User: The target is a bacterial VOC family protein, and the binder is a nanobody, numbered sequentially along its chain.

Target: MTKLNTYLNFAGNTEEAFNFYKSVFGGELTPIVRFKDMPMEGVKIPKEDENKVMHVGLPIGNDQMLMATDTLESLGQKLVQGNNVYISVHPNIFKV

Starting nanobody: EVQLVESGGGLVQAGGSLRLSCVASGIDISFKLLAWYRQPPGNERDWVATILADMTYYADSVKGRFTVSRDNAKNTLYLQMNSLEPEDTATYYCWDVQYNIWGQGTLVTVSS

Predicted structure:
Amino acid sequence: MTKLNTYLNFAGNTEEAFNFYKSVFGGELTPIVRFKDMPMEGVKIPKEDENKVMHVGLPIGNDQMLMATDTLESLGQKLVQGNNVYISVHPNIFKV
Amino acid sequence: EVQLVESGGGLVQAGGSLRLSCVASGIDISFKLLAWYRQPPGNERDWVATILADMTYYADSVKGRFTVSRDNAKNTLYLQMNSLEPEDTATYYCWDVQYNIWGQGTLVTVSS
């Protein structure tokens, strides 16, 4: 069966969003990797960005994963929000 | 069981090229945070490159010479190494950063 994994980009609120998703879907976030947690020699991460989320995931059942990163404008990355994608999710988990 | 297995190392003359592969099993590596590290003989592991979704990052010592990429259909991470120098001699490892899973490494020897 085909599985769908979703990768999201945020402007700095990935952690808040994924804690909310966890409250809806249950389960546990994967270990959060922040930009400061992965030193990259020669890549300058400004201090205001060091605690932003480089990568996080949340398993949401049926071998499917939500994933995300915080977009860093300081590195020239730009977040463009559009209206051409909508995702409807129907959780069927009624636990804690 | 999650495993990462590197291959493609070998002996190459300075100025040459190699492509390393890291095949994953037990996890889907699509868009995930993965990295290449290398350990020169008698030294500590050094960061080489990182890939995350569609973004890539490189150490200054390899910029313009090395390219990290992934083939989601083959569940494989690649490191294309061009213009190799003797200083690139090392055992190369791939790393799943979130789960702290390392491959066993593949040796690259660059001769002058």

Every structure and outcome here is a model's prediction, not a laboratory measurement.

The first variant combines p.Phe31Leu, p.Leu33Ile and p.Tyr57Thr with p.Tyr99Phe. On the target, CDR1's Phe31 touches Tyr7, and its Leu33 touches Val33, Met54 and His55. CDR2's Tyr57 meets target Met40 and Met54 and hydrogen-bonds to Gln77, while CDR3's Tyr99 rests on target Thr30 and Pro31. What happens?

Reply: This is expected to reduce affinity greatly, so the starting design stays. No reliable pose emerges. Smaller side chains at 31 and 57 may cost packing, but the four changes cannot be separated.

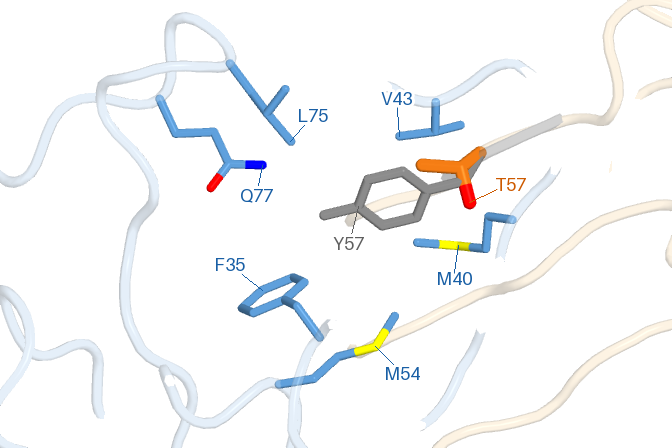
The p.Tyr57Thr change, overlaid on the earlier pose near target Met40, Met54 and Gln77, with the old side chain gray, the new one orange and target residues blue. Each close-up shows one of several predicted models, with close polar atoms joined by dashes; only those that persist from model to model count as bonds in the text.

User: What about p.Leu52Ile in CDR2? The leucine lies against target Met54 and His55.

Reply: Predicted affinity hardly moves, and the change is not kept. Isoleucine retains only the Met54 contact, suggesting that either hydrophobic shape serves.

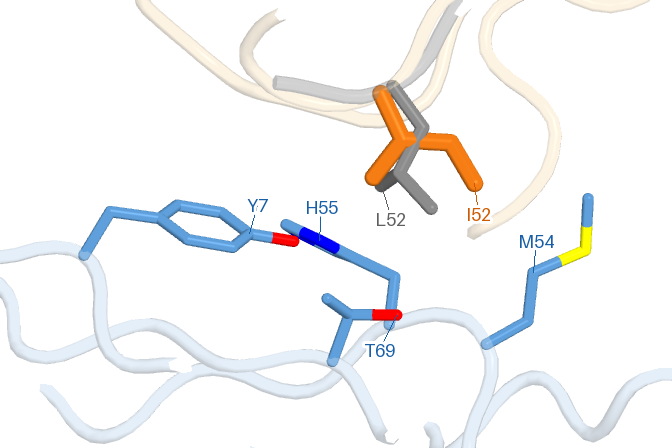
The p.Leu52Ile change beside target Met54 and His55.

User: CDR3's Gln98 hydrogen-bonds to target Thr30 and the Pro31 backbone, and touches Val33 and His55. How does p.Gln98Met fare?

Reply: It is expected to leave affinity about the same, so the start remains the best design so far. Methionine packs against target Thr30 and His55 without those hydrogen bonds, which therefore seem dispensable.

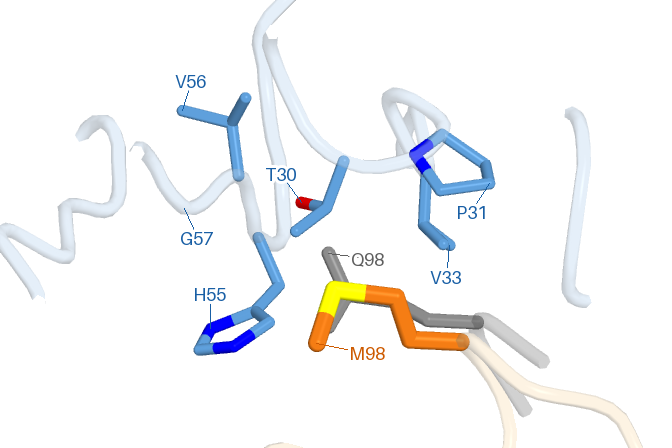
The p.Gln98Met change near target Thr30, Pro31 and His55.

User: Next is p.Leu33Tyr with p.Tyr58Trp. Leu33 sits on target Val33, Met54 and His55, while CDR2's Tyr58 only grazes target Glu41 and Val43.

Reply: The pair is expected to reduce affinity sharply and is dropped. Tyr33 trades target Val33 for Met38, which binder Ala35 now also touches, and Trp58 stays peripheral. The ring at 33 may fit poorly, though neither change is isolated.

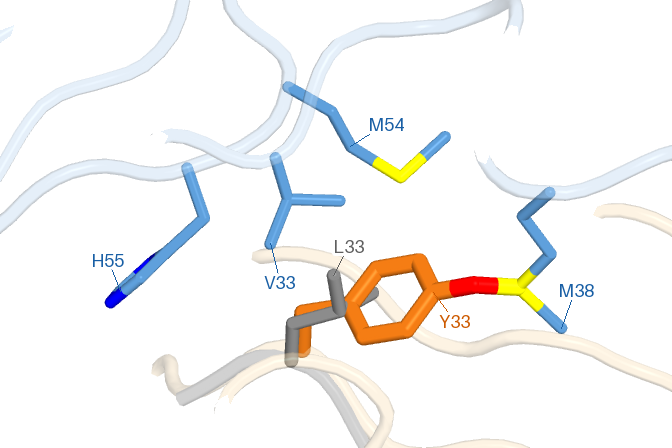
The p.Leu33Tyr change among target Val33, Met38, Met54 and His55.

User: Consider p.Phe31Trp, p.Leu52Ile, p.Tyr57Leu and p.Gln98Thr. The old residues respectively contact target Tyr7; Met54 and His55; Met40, Met54 and Gln77; and Thr30, Pro31, Val33 and His55.

Reply: Together they are expected to enhance affinity, making this the best design so far. Trp31 spans target Tyr7 and Met67. Ile52 keeps only target Met54, Leu57 only Met40, and Thr98 only Pro31. The larger ring at 31 may help, but the credit belongs to the set, which succeeds in the model despite losing hydrogen bonds.

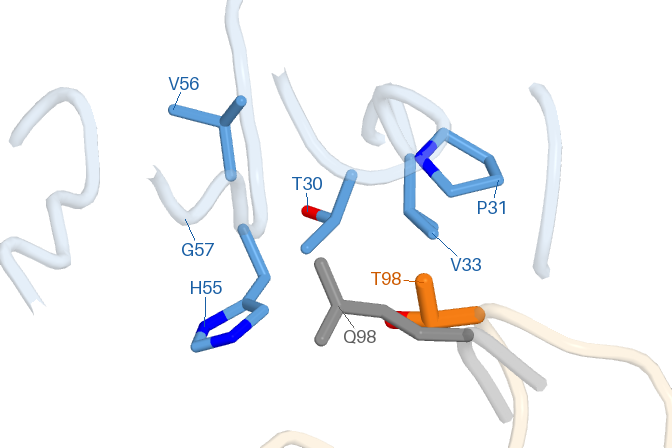
The p.Gln98Thr change near target Thr30, Pro31 and Val33.

User: From there, what do p.Leu57Val and p.Thr98Asp do? Leu57 touches target Met40, and Thr98 touches target Pro31.

Reply: They are expected to reduce affinity severely, and neither is kept. The model cannot place this binder confidently. Valine may be too short to reach the methionine, or aspartate's charge may suit the proline poorly.

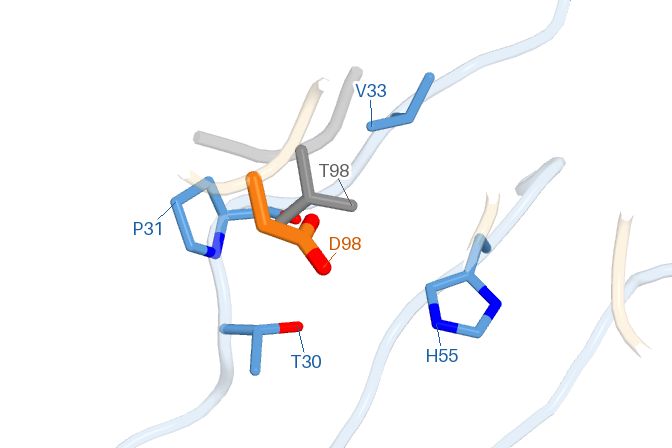
The p.Thr98Asp change, overlaid on the earlier pose near target Thr30 and Pro31.

User: And p.Leu33Asp alone, replacing the leucine against target Val33, Met54 and His55?

Reply: That is expected to reduce affinity, so leucine stays. Aspartate hydrogen-bonds to target Tyr7 and keeps His55, but loses Val33 and Met54. Binder Ile52 and Met55 gain contacts with target Thr69 and Leu75, respectively. These gains probably cannot repay putting a charge on a largely hydrophobic patch.

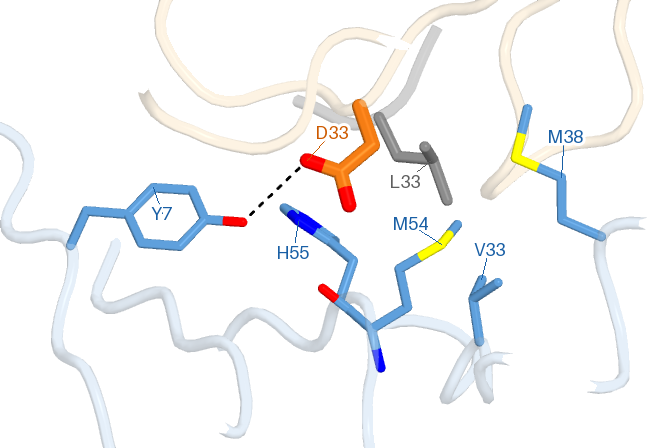
The p.Leu33Asp change near target Tyr7, Val33, Met54 and His55.

User: Take p.Leu33Phe, p.Ala59Ser, p.Val97Pro and p.Tyr99Asp. Leu33 has its usual partners, and CDR2's Ala59 skims target Glu41. In CDR3, Val97 touches target Val33 and Met38, and Tyr99 touches Thr30 and Pro31.

Reply: This variant is expected to reduce affinity markedly and is set aside. Phe33 adds target Met38 and Ser59 remains marginal, but Pro97 only brushes target Val33 and Asp99 has no stable partner. Binder Trp31 loses target Met67, and Thr98 shifts from Pro31 to Thr30 and His55. Disturbed packing around target Val33 is one plausible cause.

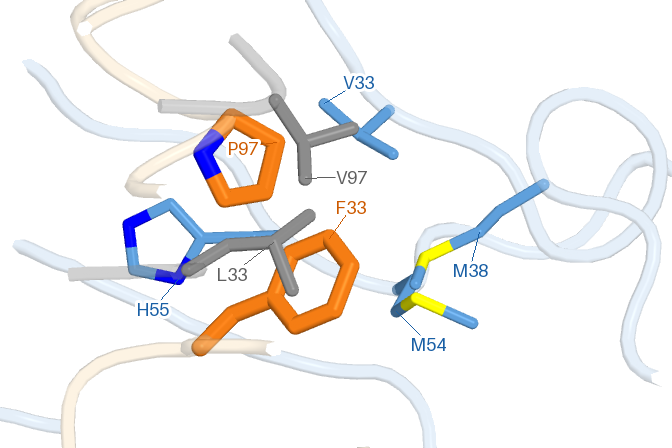
The p.Leu33Phe and p.Val97Pro changes near target Val33 and Met38.

User: How about p.Thr98Tyr, where threonine touches target Pro31?

Reply: The change is expected to reduce affinity, and threonine is retained. Tyrosine reaches target Thr30 and Met65, but binder Val97 loses Met38, and binder Tyr99 loses Thr30 and Pro31. The bulky ring seems to displace its CDR3 neighbors.

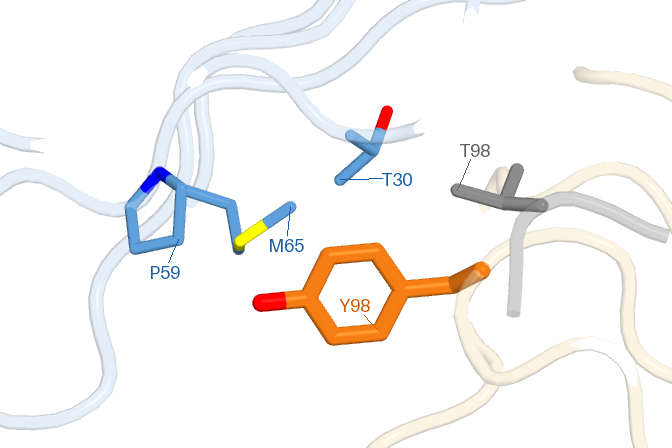
The p.Thr98Tyr change near target Thr30 and Met65, with the old binder overlaid on the new pose.

User: Now p.Leu33Tyr comes with p.Thr50Pro. Leu33 covers target Val33, Met54 and His55, and CDR2's Thr50 touches target Met38.

Reply: Together they are expected to reduce affinity drastically, and both are discarded. There is no trustworthy pose. Proline could distort the strand leading into CDR2, and tyrosine could crowd the interface.

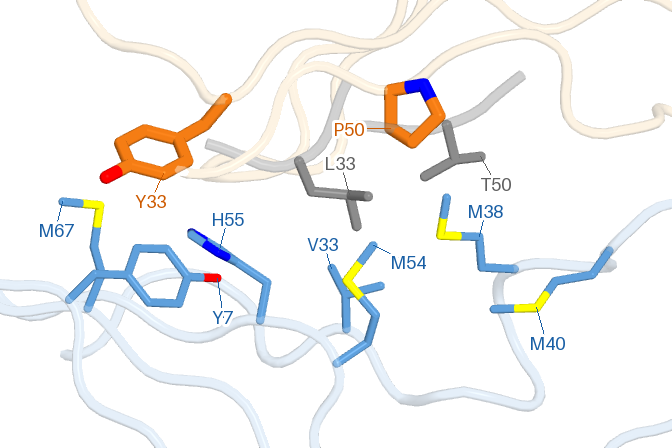
The p.Leu33Tyr and p.Thr50Pro changes near target Val33, Met38 and Met54.

User: What of p.Leu33Trp with p.Ala53Met? Leu33 has the same partners, and CDR2's Ala53 sits against target Tyr7.

Reply: These are expected to reduce affinity by a wide margin, so the best design so far stands. Trp33 meets target Phe35 and Met54, while Met53 moves to target Asn9. Binder Thr98 gains target His55, but Trp31, Thr50 and Val97 lose target Met67, Met38 and Val33, respectively. The added bulk probably shifts the binder.

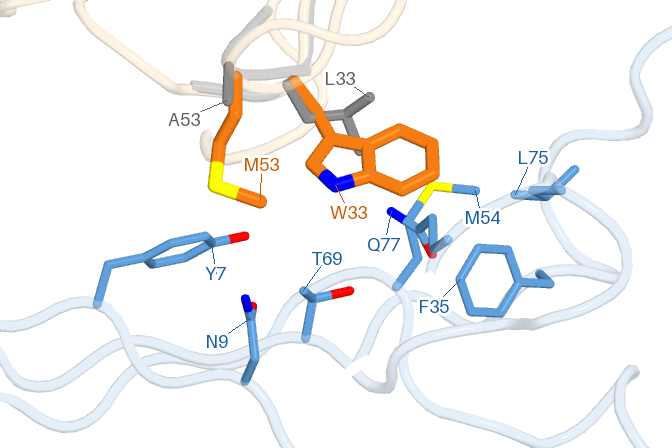
The p.Leu33Trp and p.Ala53Met changes near target Asn9, Phe35 and Met54, with the old binder overlaid on the new pose.

User: CDR1's Lys32 lies against target His55 and Met67. What does p.Lys32Leu do?

Reply: It is expected to enhance affinity and is carried forward. Leucine itself only grazes target His55. However, binder Ser30 and Trp31 now hydrogen-bond to target Asn5, and Trp31 makes a backbone hydrogen bond with His55. Trp31 gives up target Tyr7 and Met67, and Thr98 gives up Pro31. Removing the long, charged lysine may let CDR1 settle more favorably.

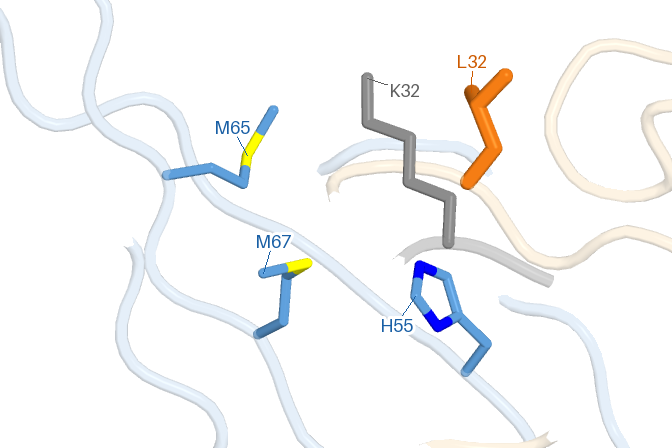
The p.Lys32Leu change near target His55 and Met67.

User: On that design, what about p.Leu33Phe with p.Tyr99Lys? Leu33 still touches target Val33, Met54 and His55, and Tyr99 touches Thr30 and Pro31.

Reply: The combination is expected to reduce affinity substantially and is not adopted. Phe33 again adds target Met38, Lys99 finds no lasting contact, and the new hydrogen bonds from binder Ser30 and Trp31 vanish. The ring may push CDR1 out of place, though lysine could contribute.

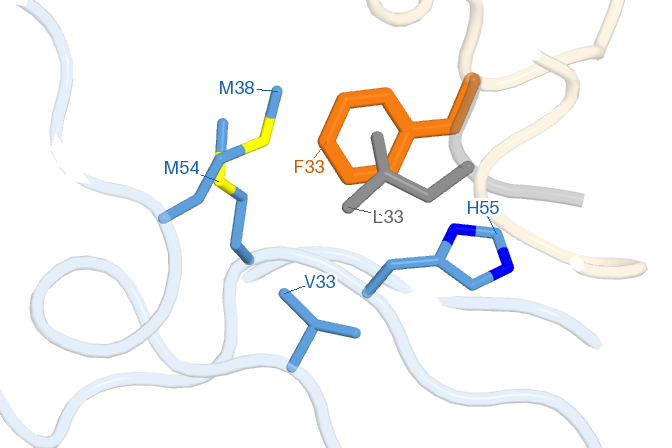
The p.Leu33Phe change among target Val33, Met38, Met54 and His55.

User: And p.Ser30Asn, where the CDR1 serine hydrogen-bonds to target Asn5?

Reply: No real difference in affinity is expected, and serine stays. Asparagine only brushes target Asn5 and Met67, so this particular hydrogen bond seems to matter little.

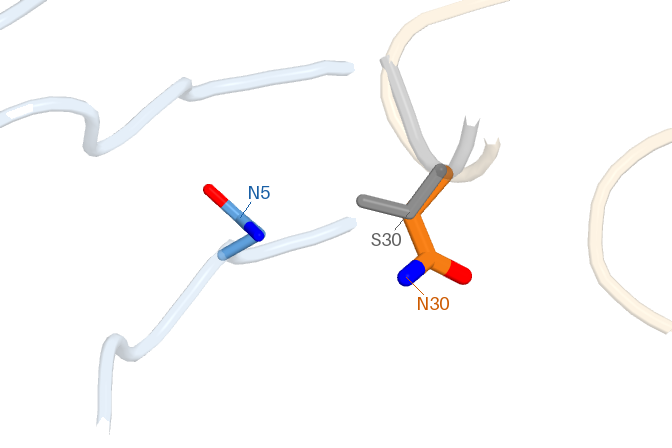
The p.Ser30Asn change beside target Asn5.

User: Another variant has p.Leu32Trp, p.Leu33Trp, p.Met55Val and p.Tyr58Gly. Leu32 grazes target His55, and Leu33 covers its usual patch. CDR2's Met55 touches target Leu75 and Gln77, and Tyr58 skims target Glu41.

Reply: This is expected to reduce affinity heavily, and nothing is kept. No dependable pose is found. Adjacent tryptophans may overfill the CDR1 interface, while valine shortens the reach at 55 and glycine may loosen CDR2.

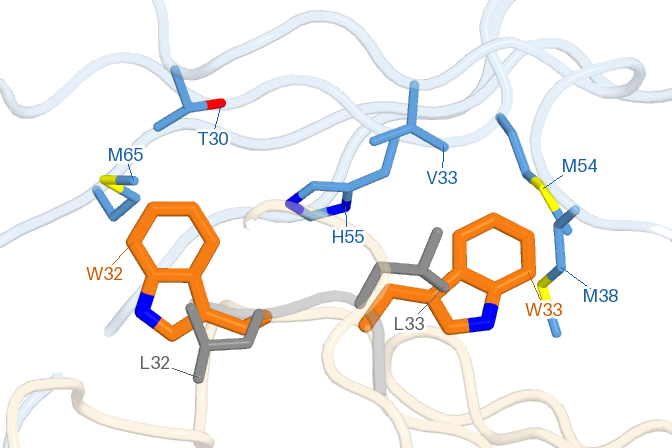
The p.Leu32Trp and p.Leu33Trp changes near target Val33, Met54 and His55.

User: What about p.Asp28Asn with p.Asn100Asp? CDR1's Asp28 lightly touches target Asn5, and CDR3's Asn100 has no consistent partner.

Reply: The pair is expected to enhance affinity and becomes the best design so far. Asn28 still only grazes target Asn5, and Asp100 has no regular contact either. A negative charge moves between loops, but the contacts do not explain the gain.

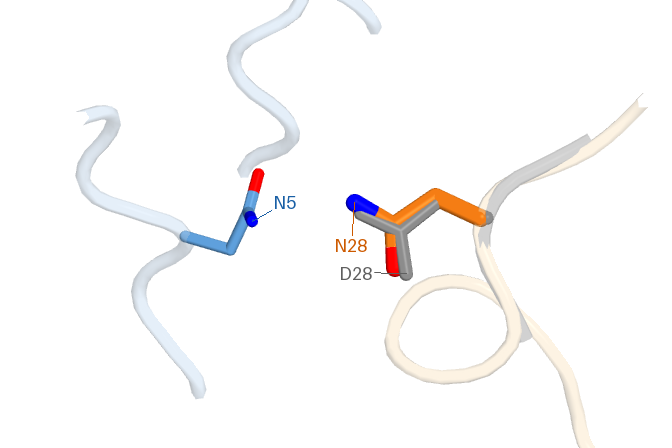
The p.Asp28Asn change beside target Asn5.

User: How does p.Tyr99Asp fare alone? The tyrosine rests on target Thr30 and Pro31.

Reply: Affinity is expected to stay roughly level, and tyrosine is kept. Aspartate makes no persistent contact, so this packing appears optional. That hints that the earlier loss involving p.Tyr99Asp came from its companion changes, although the background differed.

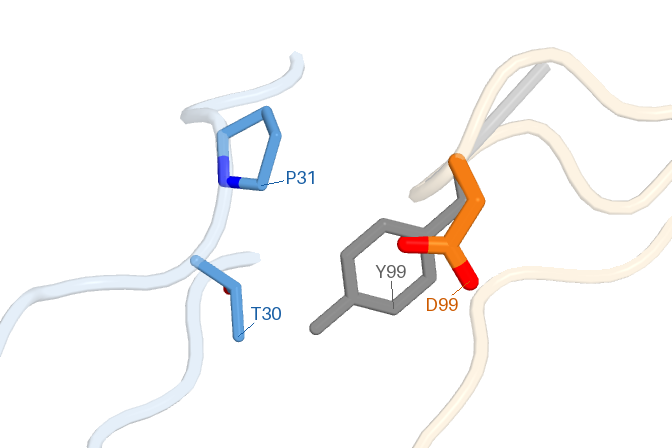
The p.Tyr99Asp change near target Thr30 and Pro31.

User: Which design is best overall, and what does this target want?

Reply: The best carries p.Asp28Asn, p.Phe31Trp, p.Lys32Leu, p.Leu52Ile, p.Tyr57Leu, p.Gln98Thr and p.Asn100Asp. It is expected to enhance affinity greatly over the start, with a confidently modelled interface.

Final nanobody: EVQLVESGGGLVQAGGSLRLSCVASGINISWLLLAWYRQPPGNERDWVATIIADMTLYADSVKGRFTVSRDNAKNTLYLQMNSLEPEDTATYYCWDVTYDIWGQGTLVTVSS

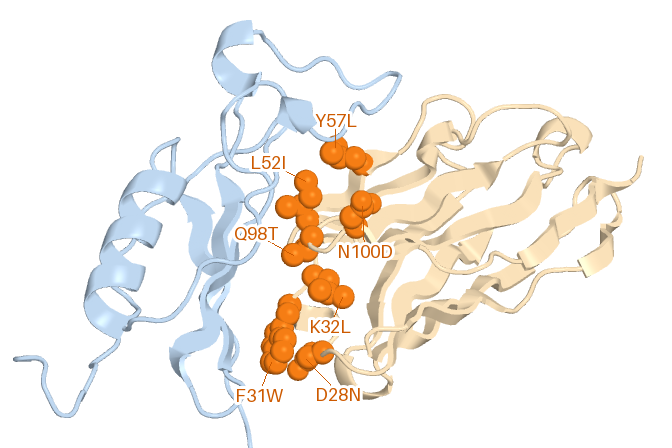
The final complex, with the target pale blue, the binder pale orange and side chains that differ from the start as orange spheres.

The predictions favor hydrophobic side chains of moderate size against a methionine-rich surface. Binder Leu33 covers target Val33, Met54 and His55, and every variant replacing it fares worse, though only aspartate is tried alone. Binder Tyr37, Thr50 and Val97 surround target Met38, while Trp47 and Leu57 cover Met40. In CDR2, leucine or isoleucine at 52 meets target Met54, small Ala53 fits against Tyr7, and Met55 reaches Leu75 and Gln77.

In CDR1, the predictions prefer leucine to lysine at 32, beside a Trp31 that hydrogen-bonds to target Asn5 and His55 and packs against Asp63 and Met65. They also favor Asn28 and Asp100 as a pair, while binder positions 30 and 99 look tolerant. They argue against aspartate at 33 and tyrosine at 98 and, less certainly because other changes came along, against aromatic rings at 33, proline at 50 or 97, and side chains shorter than leucine at 57.